Side-chain swaps in a minibinder against POP5

The target is ribonuclease P/MRP protein subunit POP5 from Biomphalaria.

Target sequence: MVRFKNRYALCEVIVPGQENSSINFTKSKLYRAIKQSIISNHGDYGIGALDQSLRVIYINTGTRIVLIRAERKYFHMVTSAIIFIRKIGLHDVIFKTLHVGGSIRQCFKFLIKYHQKSFPSMYQSCQTEDDKIKVLESIIDACDTSTSVKALMDKIS

Starting binder sequence: PKIIIKIIKKMSTKTLIKIIKKLAKKKKNKKITKIIKKTIKKIEKNKKNKYYIKSILIILLQILIA

Structure prediction before any mutation:
Amino acid sequence: MVRFKNRYALCEVIVPGQENSSINFTKSKLYRAIKQSIISNHGDYGIGALDQSLRVIYINTGTRIVLIRAERKYFHMVTSAIIFIRKIGLHDVIFKTLHVGGSIRQCFKFLIKYHQKSFPSMYQSCQTEDDKIKVLESIIDACDTSTSVKALMDKIS
Amino acid sequence: PKIIIKIIKKMSTKTLIKIIKKLAKKKKNKKITKIIKKTIKKIEKNKKNKYYIKSILIILLQILIA
Repeated sequence: MVRFKNRYALCEVIVPGQENSSINFTKSKLYRAIKQSIISNHGDYGIGALDQSLRVIYINTGTRIVLIRAERKYFHMVTSAIIFIRKIGLHDVIFKTLHVGGSIRQCFKFLIKYHQKSFPSMYQSCQTEDDKIKVLESIIDACDTSTSVKALMDKIS
Repeated sequence: PKIIIKIIKKMSTKTLIKIIKKLAKKKKNKKITKIIKKTIKKIEKNKKNKYYIKSILIILLQILIA
């Protein structure tokens, strides 16, 4: 049996000057930004190829983590396009692709290992008490990751 | 620090929570202590995901001992 194959990009969204703060972007705002970048970099042909498969399947505003799904065949257009996203609304943004995986489960296994290294480093490098509090609040939001992933996987299956 | 992380990974969830609560009481900052206590309460409610819970507890302990 031929199976439809997806790829998943696990990304961290960075707002320069506010790296420890929550983001306020919805899935639909993020989807439009990705779609617009694909049009700008790959034309209407590129977005036509991705129209049915491109989806923002997860956003955690507190940890600034997003998960983007697209068909494997055209996935390179997504990973290239997100590099060129510079603004969402009025906010300057940088997308950092942490991992590209073949499944949602693989991406979240990576995310746990990423946070194990990154949260202590983020906390240690904080210059203000307010930034330390923001990192701790992100850790609280990370506690919901596995519950959110299971709910998402049940919904899609 | 790598040796400390290996020791922490061998500890039980119950032991990690006990140590984290003890160290949080020593912190002078009430806002940080309050947030750590809030995190522990949330973890205690979500015991189903033991692997992810332990990873969060290890992160908190690393922060408190640094």

All structures and changes in binding described here come from computation, not measurement.

The first candidate is p.Lys31Trp + p.Asn46Arg + p.Ile63Val; throughout, swapped residues belong to the binder and their contact partners to the target. In the starting baseline, Lys31 in helix 3 lies against Ile133, loop residue Asn46 grazes Asp144, and Ile63 in helix 4 meets Tyr123. The model indicates severely impaired binding. It cannot place the binder reliably, leaving no contacts to show which swap is responsible.

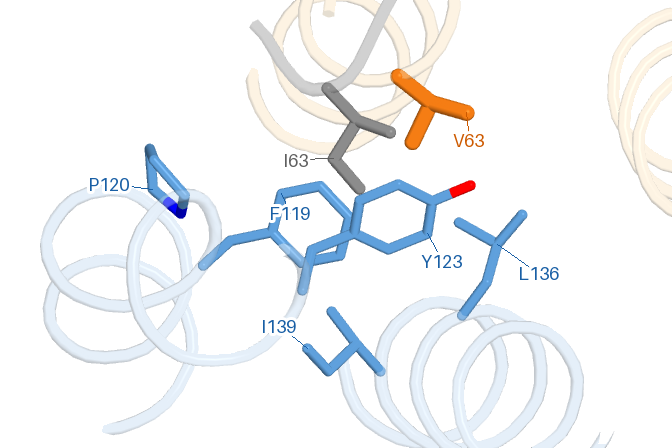
The p.Ile63Val swap near target Phe119, Tyr123 and Leu136, with the old side chain gray, the new one orange and target residues blue. Throughout, dashed lines are the polar contacts of just the one model drawn; the text counts only contacts that most of the models share.

Returning to the starting baseline, p.Lys31Tyr + p.Asn49Ser replaces the lysine on Ile133 and a loop asparagine that touches Ser146 and hydrogen-bonds to Thr147. This variant is predicted to bind far less tightly. Its position on the target is uncertain. Both candidates so far exchange the positive charge at 31 for an aromatic ring, a possible shared liability.

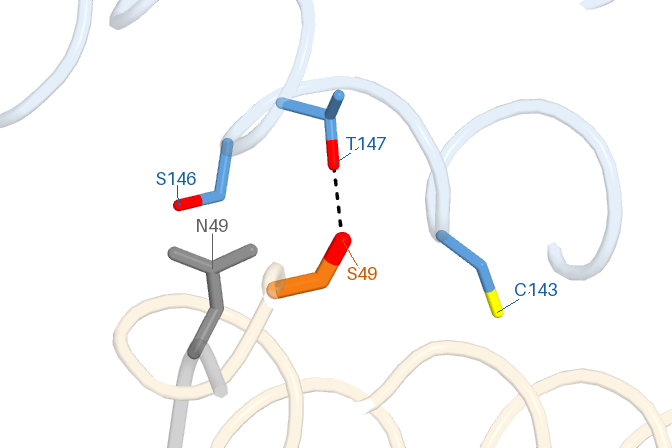
The p.Asn49Ser swap with target Cys143, Ser146 and Thr147.

In p.Asn29Met + p.Tyr52Arg + p.Ile63Val, the swaps affect a loop hydrogen bond from Asn29 to Glu129, the contact of helix 4 residue Tyr52 with Ile112 and Ser146, and that of Ile63 with Tyr123. Computed affinity is greatly diminished. No dependable complex emerges. Methionine cannot reproduce the amide's hydrogen bonding, and arginine may cover hydrophobic Ile112 less well than a ring.

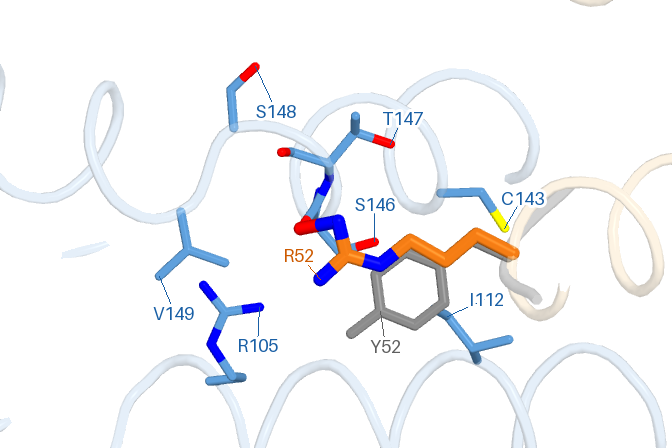
The p.Tyr52Arg swap with target Arg105, Ile112, Cys143 and Ser146.

Candidate p.Asn49Ser + p.Tyr51Lys changes the loop before helix 4, where Asn49 engages Ser146 and Thr147 and Tyr51 rests on Ile112. Predicted binding drops. Ser49 only brushes Ser146, without the hydrogen bond to Thr147, and Lys51 finds no lasting partner. A flexible, charged chain is probably a poor substitute for a ring on Ile112, although both swaps may contribute.

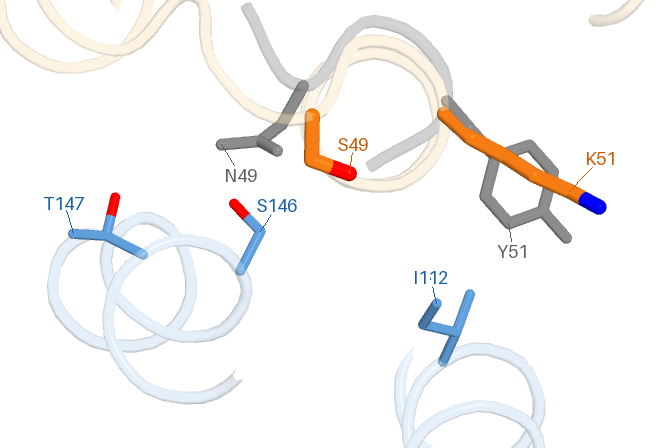
The p.Asn49Ser and p.Tyr51Lys swaps with target Ile112, Ser146 and Thr147.

Next, p.Thr39Ser + p.Tyr52Asn alters the helix 3 threonine touching Ile140 and the tyrosine touching Ile112 and Ser146. The model reports heavily impaired binding. The binding arrangement is unresolved, but both swaps remove nonpolar surface facing a target isoleucine, which could account for the loss.

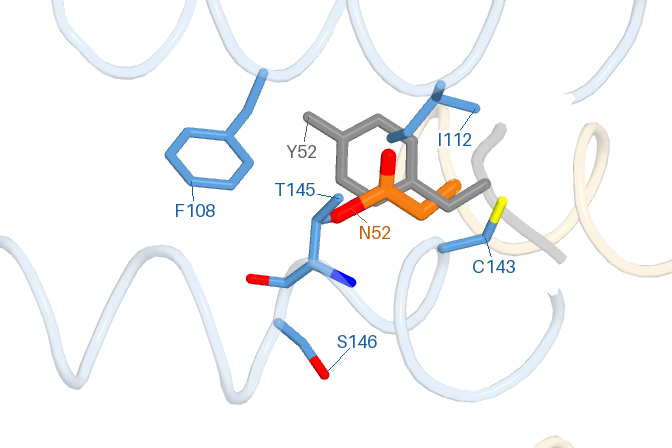
The p.Tyr52Asn swap with target Phe108, Ile112, Cys143 and Ser146.

Candidate p.Tyr52Glu + p.Ile56Leu + p.Ile63Trp runs along helix 4, where Tyr52 meets Ile112 and Ser146, Ile56 meets Cys143, and Ile63 meets Tyr123. It is expected to bind much less tightly than the baseline. No trustworthy placement is found. A carboxylate beside Ile112 and a bulky indole at 63 are both plausible causes, and the leucine cannot be judged separately.

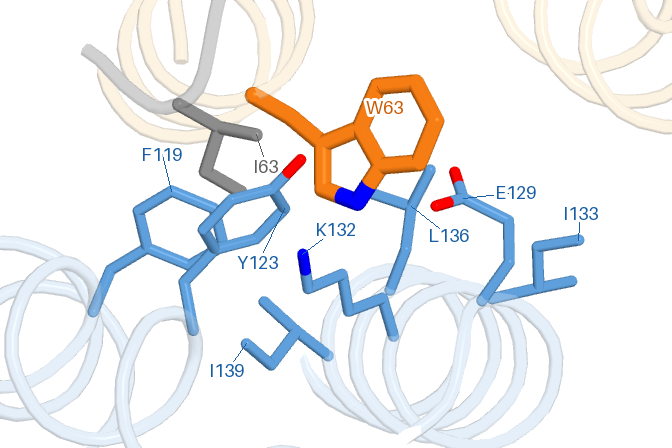
The p.Ile63Trp swap with target Phe119, Tyr123, Ile133 and Leu136.

With p.Lys31Ile + p.Tyr52Glu + p.Ile63Tyr, the affected contacts are Lys31 with Ile133, Tyr52 with Ile112 and Ser146, and Ile63 with Tyr123. Modelled affinity falls far below the baseline. The complex is again poorly defined. Every candidate lacking Tyr52 has fared badly, suggesting that its ring matters, though other swaps always accompany its removal.

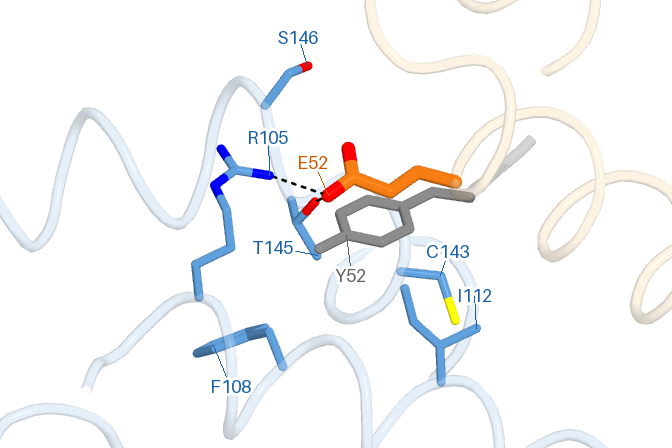
The p.Tyr52Glu swap with target Phe108, Ile112, Cys143 and Ser146.

Candidate p.Lys31Arg + p.Ile63Ala + p.Ala66Gln replaces the lysine on Ile133, the isoleucine on Tyr123 and a terminal alanine with no regular partner. Predicted binding rises, and this becomes the baseline. Arg31 keeps Ile133 and forms salt bridges with Glu129 and Asp130. Ala63 meets both Phe119 and Tyr123, while Gln66 also reaches Tyr123. The binder shifts, gaining contacts from Ile35 to Glu137, Tyr51 to Lys109 and Tyr52 to Cys143, and losing those from Ile32 to Leu136, Lys38 to Ile140 and Ile43 to Cys143. Arginine's broad charged tip probably suits the acidic pair, and alanine may let helix 4 settle closer to the aromatic rings, but no swap is isolated.

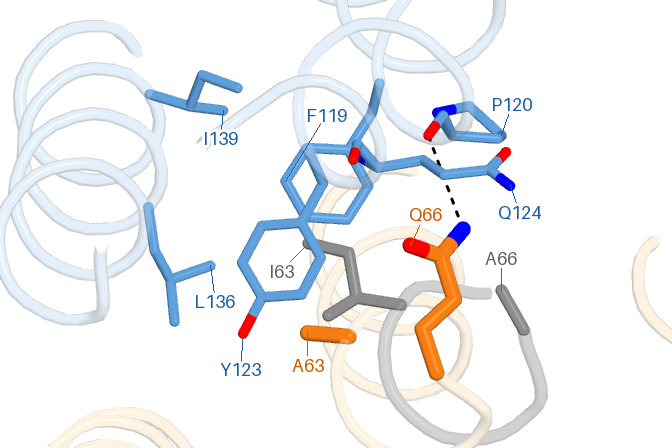
The p.Ile63Ala and p.Ala66Gln swaps with target Phe119, Pro120, Tyr123 and Gln124.

On this baseline, p.Ile32Tyr + p.Ala63Ile changes a helix 3 residue lightly touching Tyr123, Ile133 and Leu136, and the alanine against Phe119 and Tyr123. The model points to strongly impaired binding. It yields no reliable complex. Both side chains grow near Tyr123, so crowding is plausible, especially if the shifted binder no longer has room for the original isoleucine at 63.

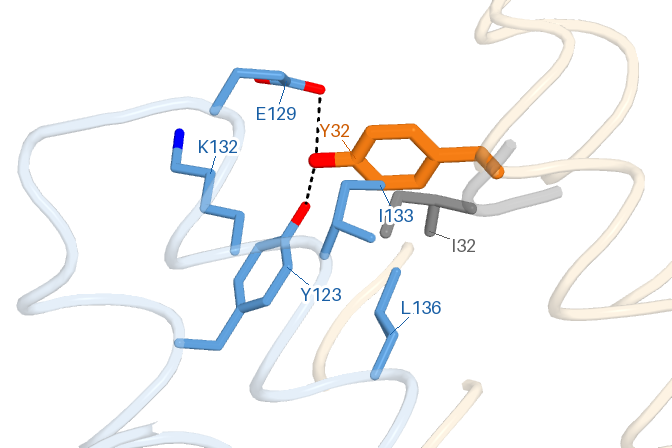
The p.Ile32Tyr swap with target Tyr123, Glu129, Ile133 and Leu136.

Candidate p.Ile35Val + p.Asn49Asp + p.Tyr51Phe involves Ile35, which touches Ile133, Leu136 and Glu137 from helix 3, and Asn49, now without a steady partner. Tyr51 lies against Arg105, Lys109 and Ile112 and hydrogen-bonds to Ser146. The variant is predicted to bind more tightly, and all its swaps are carried forward. Val35 keeps Leu136 and Glu137, Asp49 stays unengaged, and Phe51 keeps Lys109 and Ile112. These contacts do not explain the gain, but they suggest that the hydroxyl at 51 is dispensable when the ring remains.

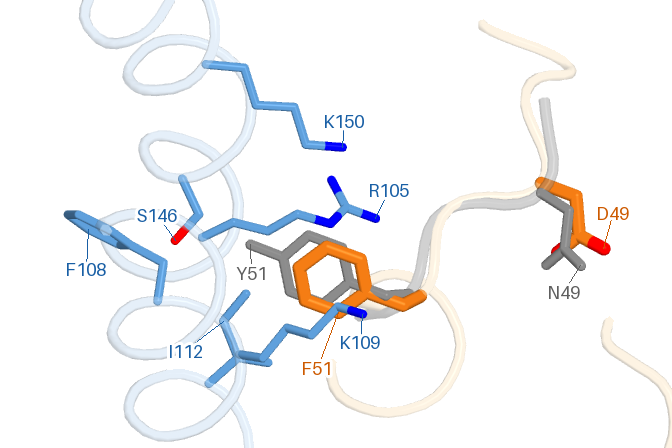
The p.Tyr51Phe and p.Asn49Asp swaps with target Arg105, Lys109, Ile112 and Ser146.

In p.Lys50Glu + p.Ser55Leu + p.Ile56Val, loop residue Lys50 starts without a consistent contact, Ser55 in helix 4 touches and hydrogen-bonds to Gln116, and Ile56 touches Cys143. Computed affinity is sharply diminished. The binder's placement is uncertain. Leucine adds bulk where a small hydroxyl paired with Gln116, a likely cost, although the charge reversal at 50 and the shorter chain at 56 may also matter.

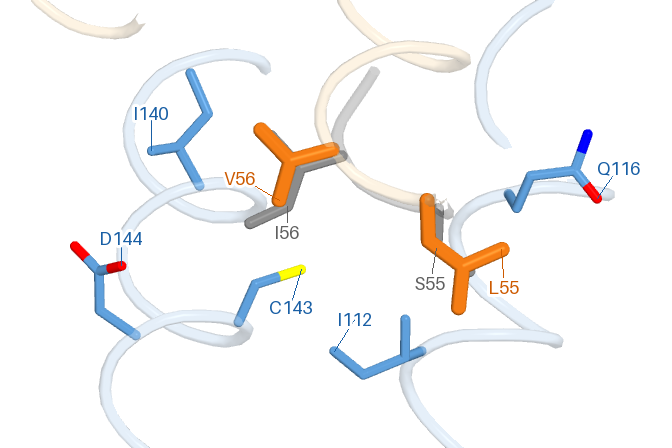
The p.Ser55Leu and p.Ile56Val swaps with target Ile112, Gln116 and Cys143.

Candidate p.Val35Ala + p.Lys50Arg + p.Ile56Trp replaces the valine on Leu136 and Glu137, the unengaged lysine and the isoleucine on Cys143. Predicted binding drops steeply. Ala35 touches only Ile133 and Arg50 remains free, while Trp56 spreads across Ile112, His115, Phe119, Ile139, Ala142 and Cys143. The binder moves, bringing Ile32 to Glu129, Ile36 to Leu136 and Thr39 to Ile139, but Phe51 leaves Lys109 and Ile112, and Ser55 loses its hydrogen bond to Gln116. The indole seems to win its contacts by displacing those of its neighbors.

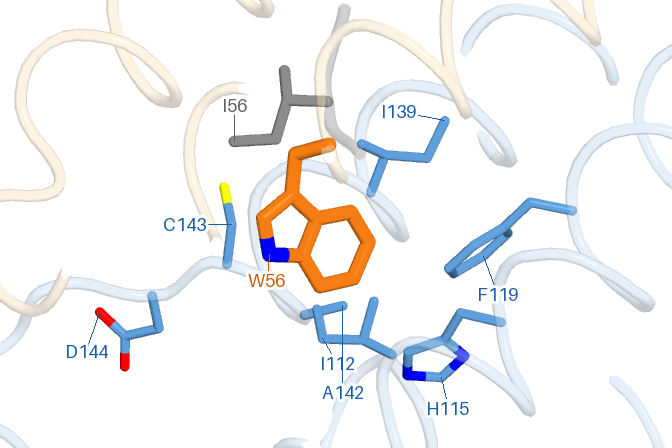
The p.Ile56Trp swap with target Ile112, His115, Phe119, Ile139 and Cys143.

Next, p.Asn29Thr + p.Ile56Leu changes an asparagine now only skimming Glu129 and the isoleucine on Cys143. The model indicates improved binding, making this the baseline. Thr29 has no stable contact, and Leu56 still meets Cys143. Elsewhere, Arg31 and Ile32 gain backbone hydrogen bonds to Glu129 and Ile32 settles on Ile133, while Val35 loses Leu136 and Glu137 and Ile59 loses Ile139. The benefit may come from reseating the start of helix 3, but cannot be assigned to either swap. The earlier poor prediction involving Leu56 may therefore reflect its companion swaps.

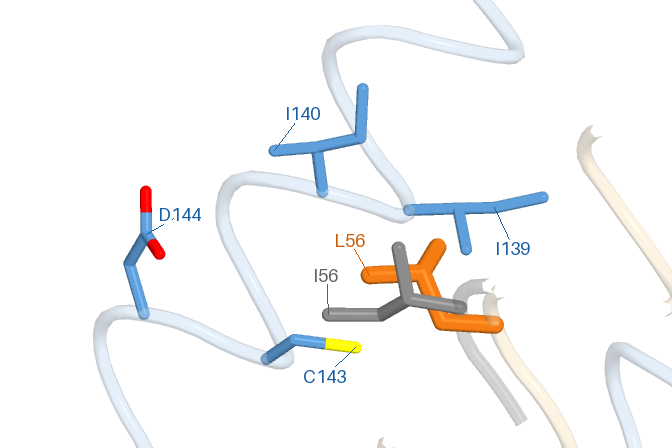
The p.Ile56Leu swap with target Ile139, Ile140, Cys143 and Asp144.

Candidate p.Arg31Gly + p.Leu56His + p.Leu60Tyr removes the arginine that engages Glu129, Asp130 and Ile133, along with helix 4 leucines on Cys143 and Leu136, respectively. It is expected to bind far less tightly. No credible complex is obtained. Glycine forfeits the salt bridge and may destabilize helix 3, while the other swaps bring polar groups to a largely nonpolar surface.

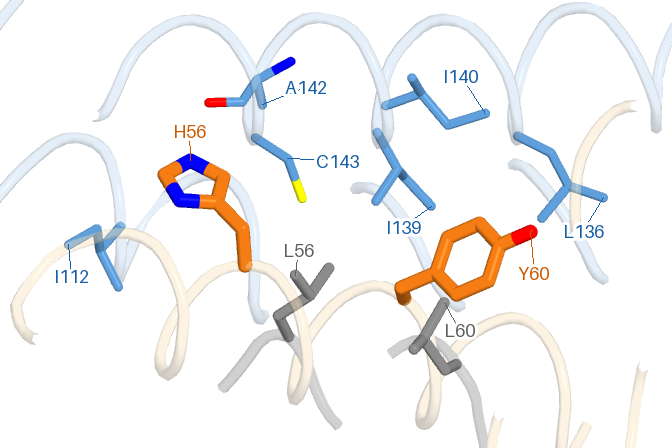
The p.Leu56His and p.Leu60Tyr swaps with target Leu136, Ile139, Ile140 and Cys143.

In p.Arg31Glu + p.Ile59Leu, the outgoing residues are the arginine paired with Asp130 and the helix 4 isoleucine against His115, Gln116 and Phe119. Modelled affinity is greatly reduced. The complex is ill defined. Repulsion between Glu31 and the target's Glu129 and Asp130 is the simplest explanation, though altered branching at 59 could contribute.

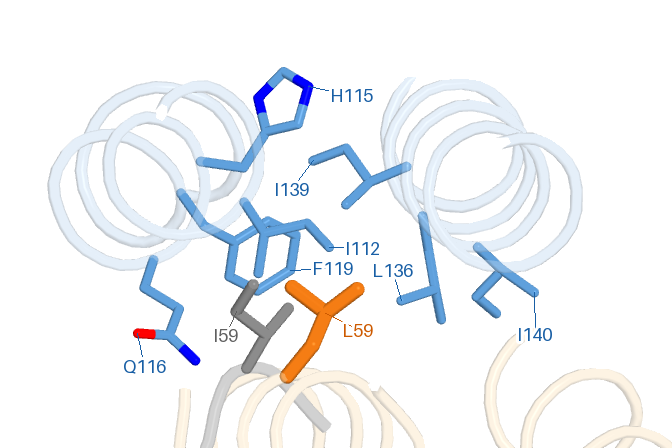
The p.Ile59Leu swap with target His115, Gln116, Phe119 and Ile139.

Candidate p.Arg31Met + p.Phe51Ser + p.Ile59Tyr changes the same arginine and isoleucine, together with Phe51, which now contacts Phe108, Lys109, Ile112 and Ser146. Predicted binding falls sharply. The model settles on no dependable arrangement. Methionine cannot pair with Asp130, serine offers little nonpolar surface, and tyrosine may be too large at 59, so the cause remains open.

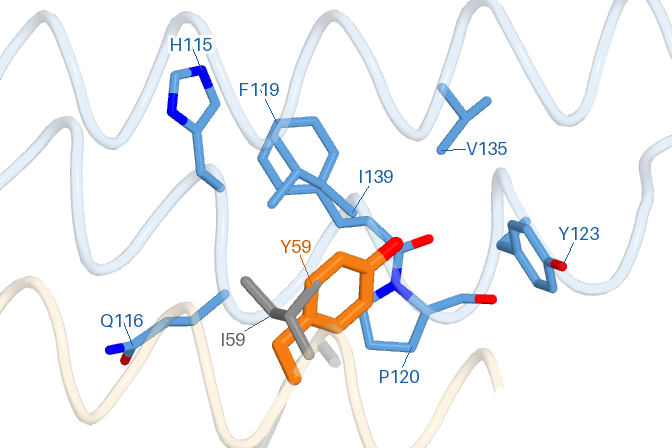
The p.Ile59Tyr swap with target His115, Gln116, Phe119 and Tyr123.

With p.Lys42Gly + p.Lys50Phe + p.Phe51Val, the swaps affect the salt bridge from Lys42 in helix 3 to Asp144, a contact Lys50 now makes with Thr147, and the ring beside Phe108, Lys109, Ile112 and Ser146. The model shows severely impaired binding. Gly42 has no lasting contact, Phe50 meets Cys143 and Asp144, and Val51 touches Cys143 and pairs with it backbone to backbone. Asp49 gains backbone hydrogen bonding to Thr145 and Leu56 reaches Ile140, while Tyr52 loses Cys143 and Ala63 loses a backbone hydrogen bond to Tyr123. The new loop contacts apparently cannot replace the salt bridge and aromatic packing.

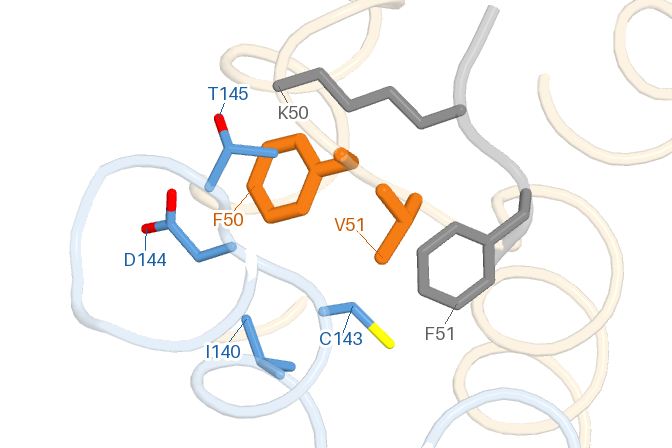
The p.Phe51Val and p.Lys50Phe swaps with target Cys143, Asp144 and Thr145, the old binder overlaid on the new pose.

Candidate p.Phe51Asn + p.Gln62Gly replaces that same phenylalanine and a helix 4 glutamine lying against Phe119 and Pro120. It is predicted to bind much less tightly than the baseline. Its placement is unreliable. The result fits the other losses of a ring at 51, but glycine also removes a contact and could loosen helix 4.

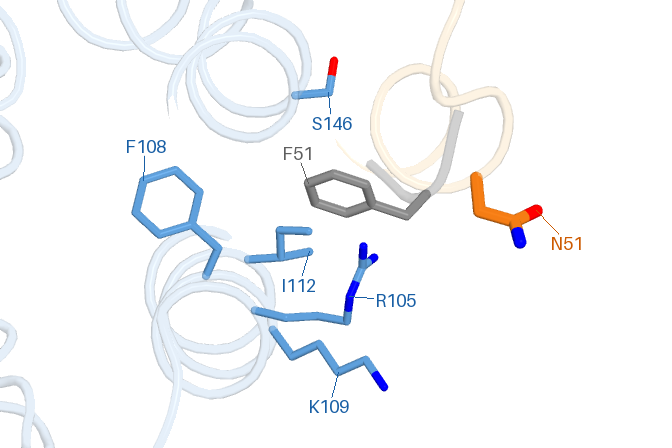
The p.Phe51Asn swap with target Phe108, Lys109, Ile112 and Ser146.

In p.Arg31Lys + p.Lys42Arg + p.Leu60Phe, Arg31 starts with its contacts to Glu129, Asp130 and Ile133, Lys42 with its salt bridge to Asp144, and Leu60 against Leu136. Computed affinity is about the same, and the baseline stays unchanged. Lys31 keeps Asp130 and Ile133 but not the backbone hydrogen bond to Glu129. Arg42 preserves the salt bridge, and Phe60 touches Ile140 as well as Leu136. Conserving the positive charges and a nonpolar side chain at 60 probably explains the tolerance.

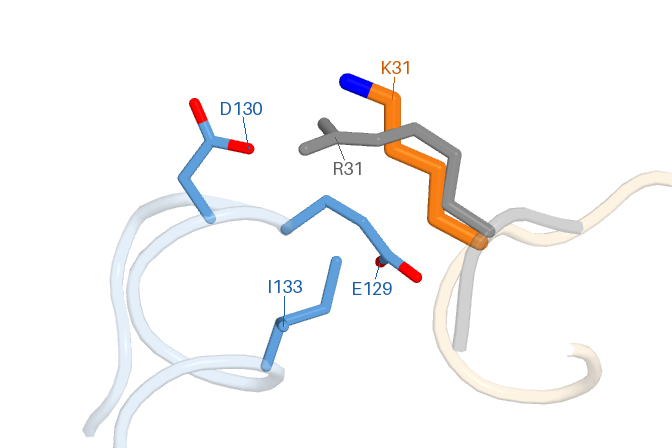
The p.Arg31Lys swap with target Glu129, Asp130 and Ile133.

The best design overall is thus p.Asn29Thr + p.Lys31Arg + p.Ile35Val + p.Asn49Asp + p.Tyr51Phe + p.Ile56Leu + p.Ile63Ala + p.Ala66Gln. It is predicted to bind far better than the starting binder, with a confidently modelled interface.

Final binder sequence: PKIIIKIIKKMSTKTLIKIIKKLAKKKKTKRITKVIKKTIKKIEKNKKDKFYIKSLLIILLQALIQ

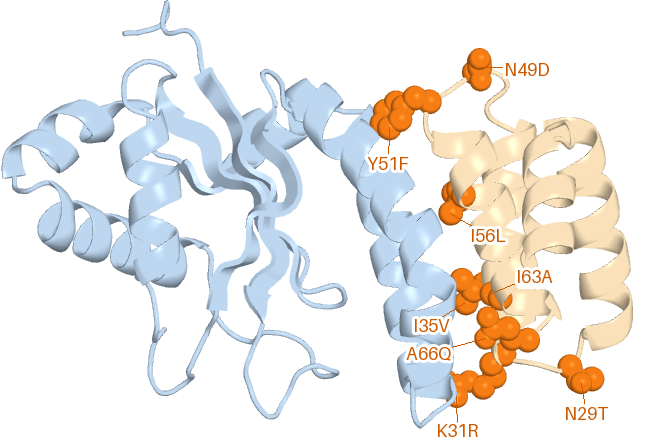
The whole final complex, with the target pale blue, the binder pale orange and side chains that differ from the start as orange spheres.

For this target, the predictions favor a nonpolar center with positive charges alongside it. Binder positions 31 and 42 suit arginine or lysine, facing the target's Glu129 and Asp130 and its Asp144, respectively. Between them, binder Ile32, Ile36 and Thr39 cover target Ile133, Leu136 and Ile140. Aromatic rings at binder positions 51 and 52 cover target Ile112 and its surroundings, with no apparent need for a hydroxyl at 51.

Along binder helix 4, the predictions favor serine at 55 to hydrogen-bond with target Gln116, leucine at 56 against Cys143, isoleucine at 59 against His115, Gln116 and Phe119, and leucine or phenylalanine at 60 against Leu136. A small alanine at 63, flanked by Gln62 and Gln66, suits the target's Phe119, Pro120 and Tyr123. The predictions disfavor neutral or acidic residues at binder position 31, loss of either ring at 51 or 52, and large aromatics at 56, 59 or 63. Because every candidate combines swaps, these preferences remain inferences from grouped changes.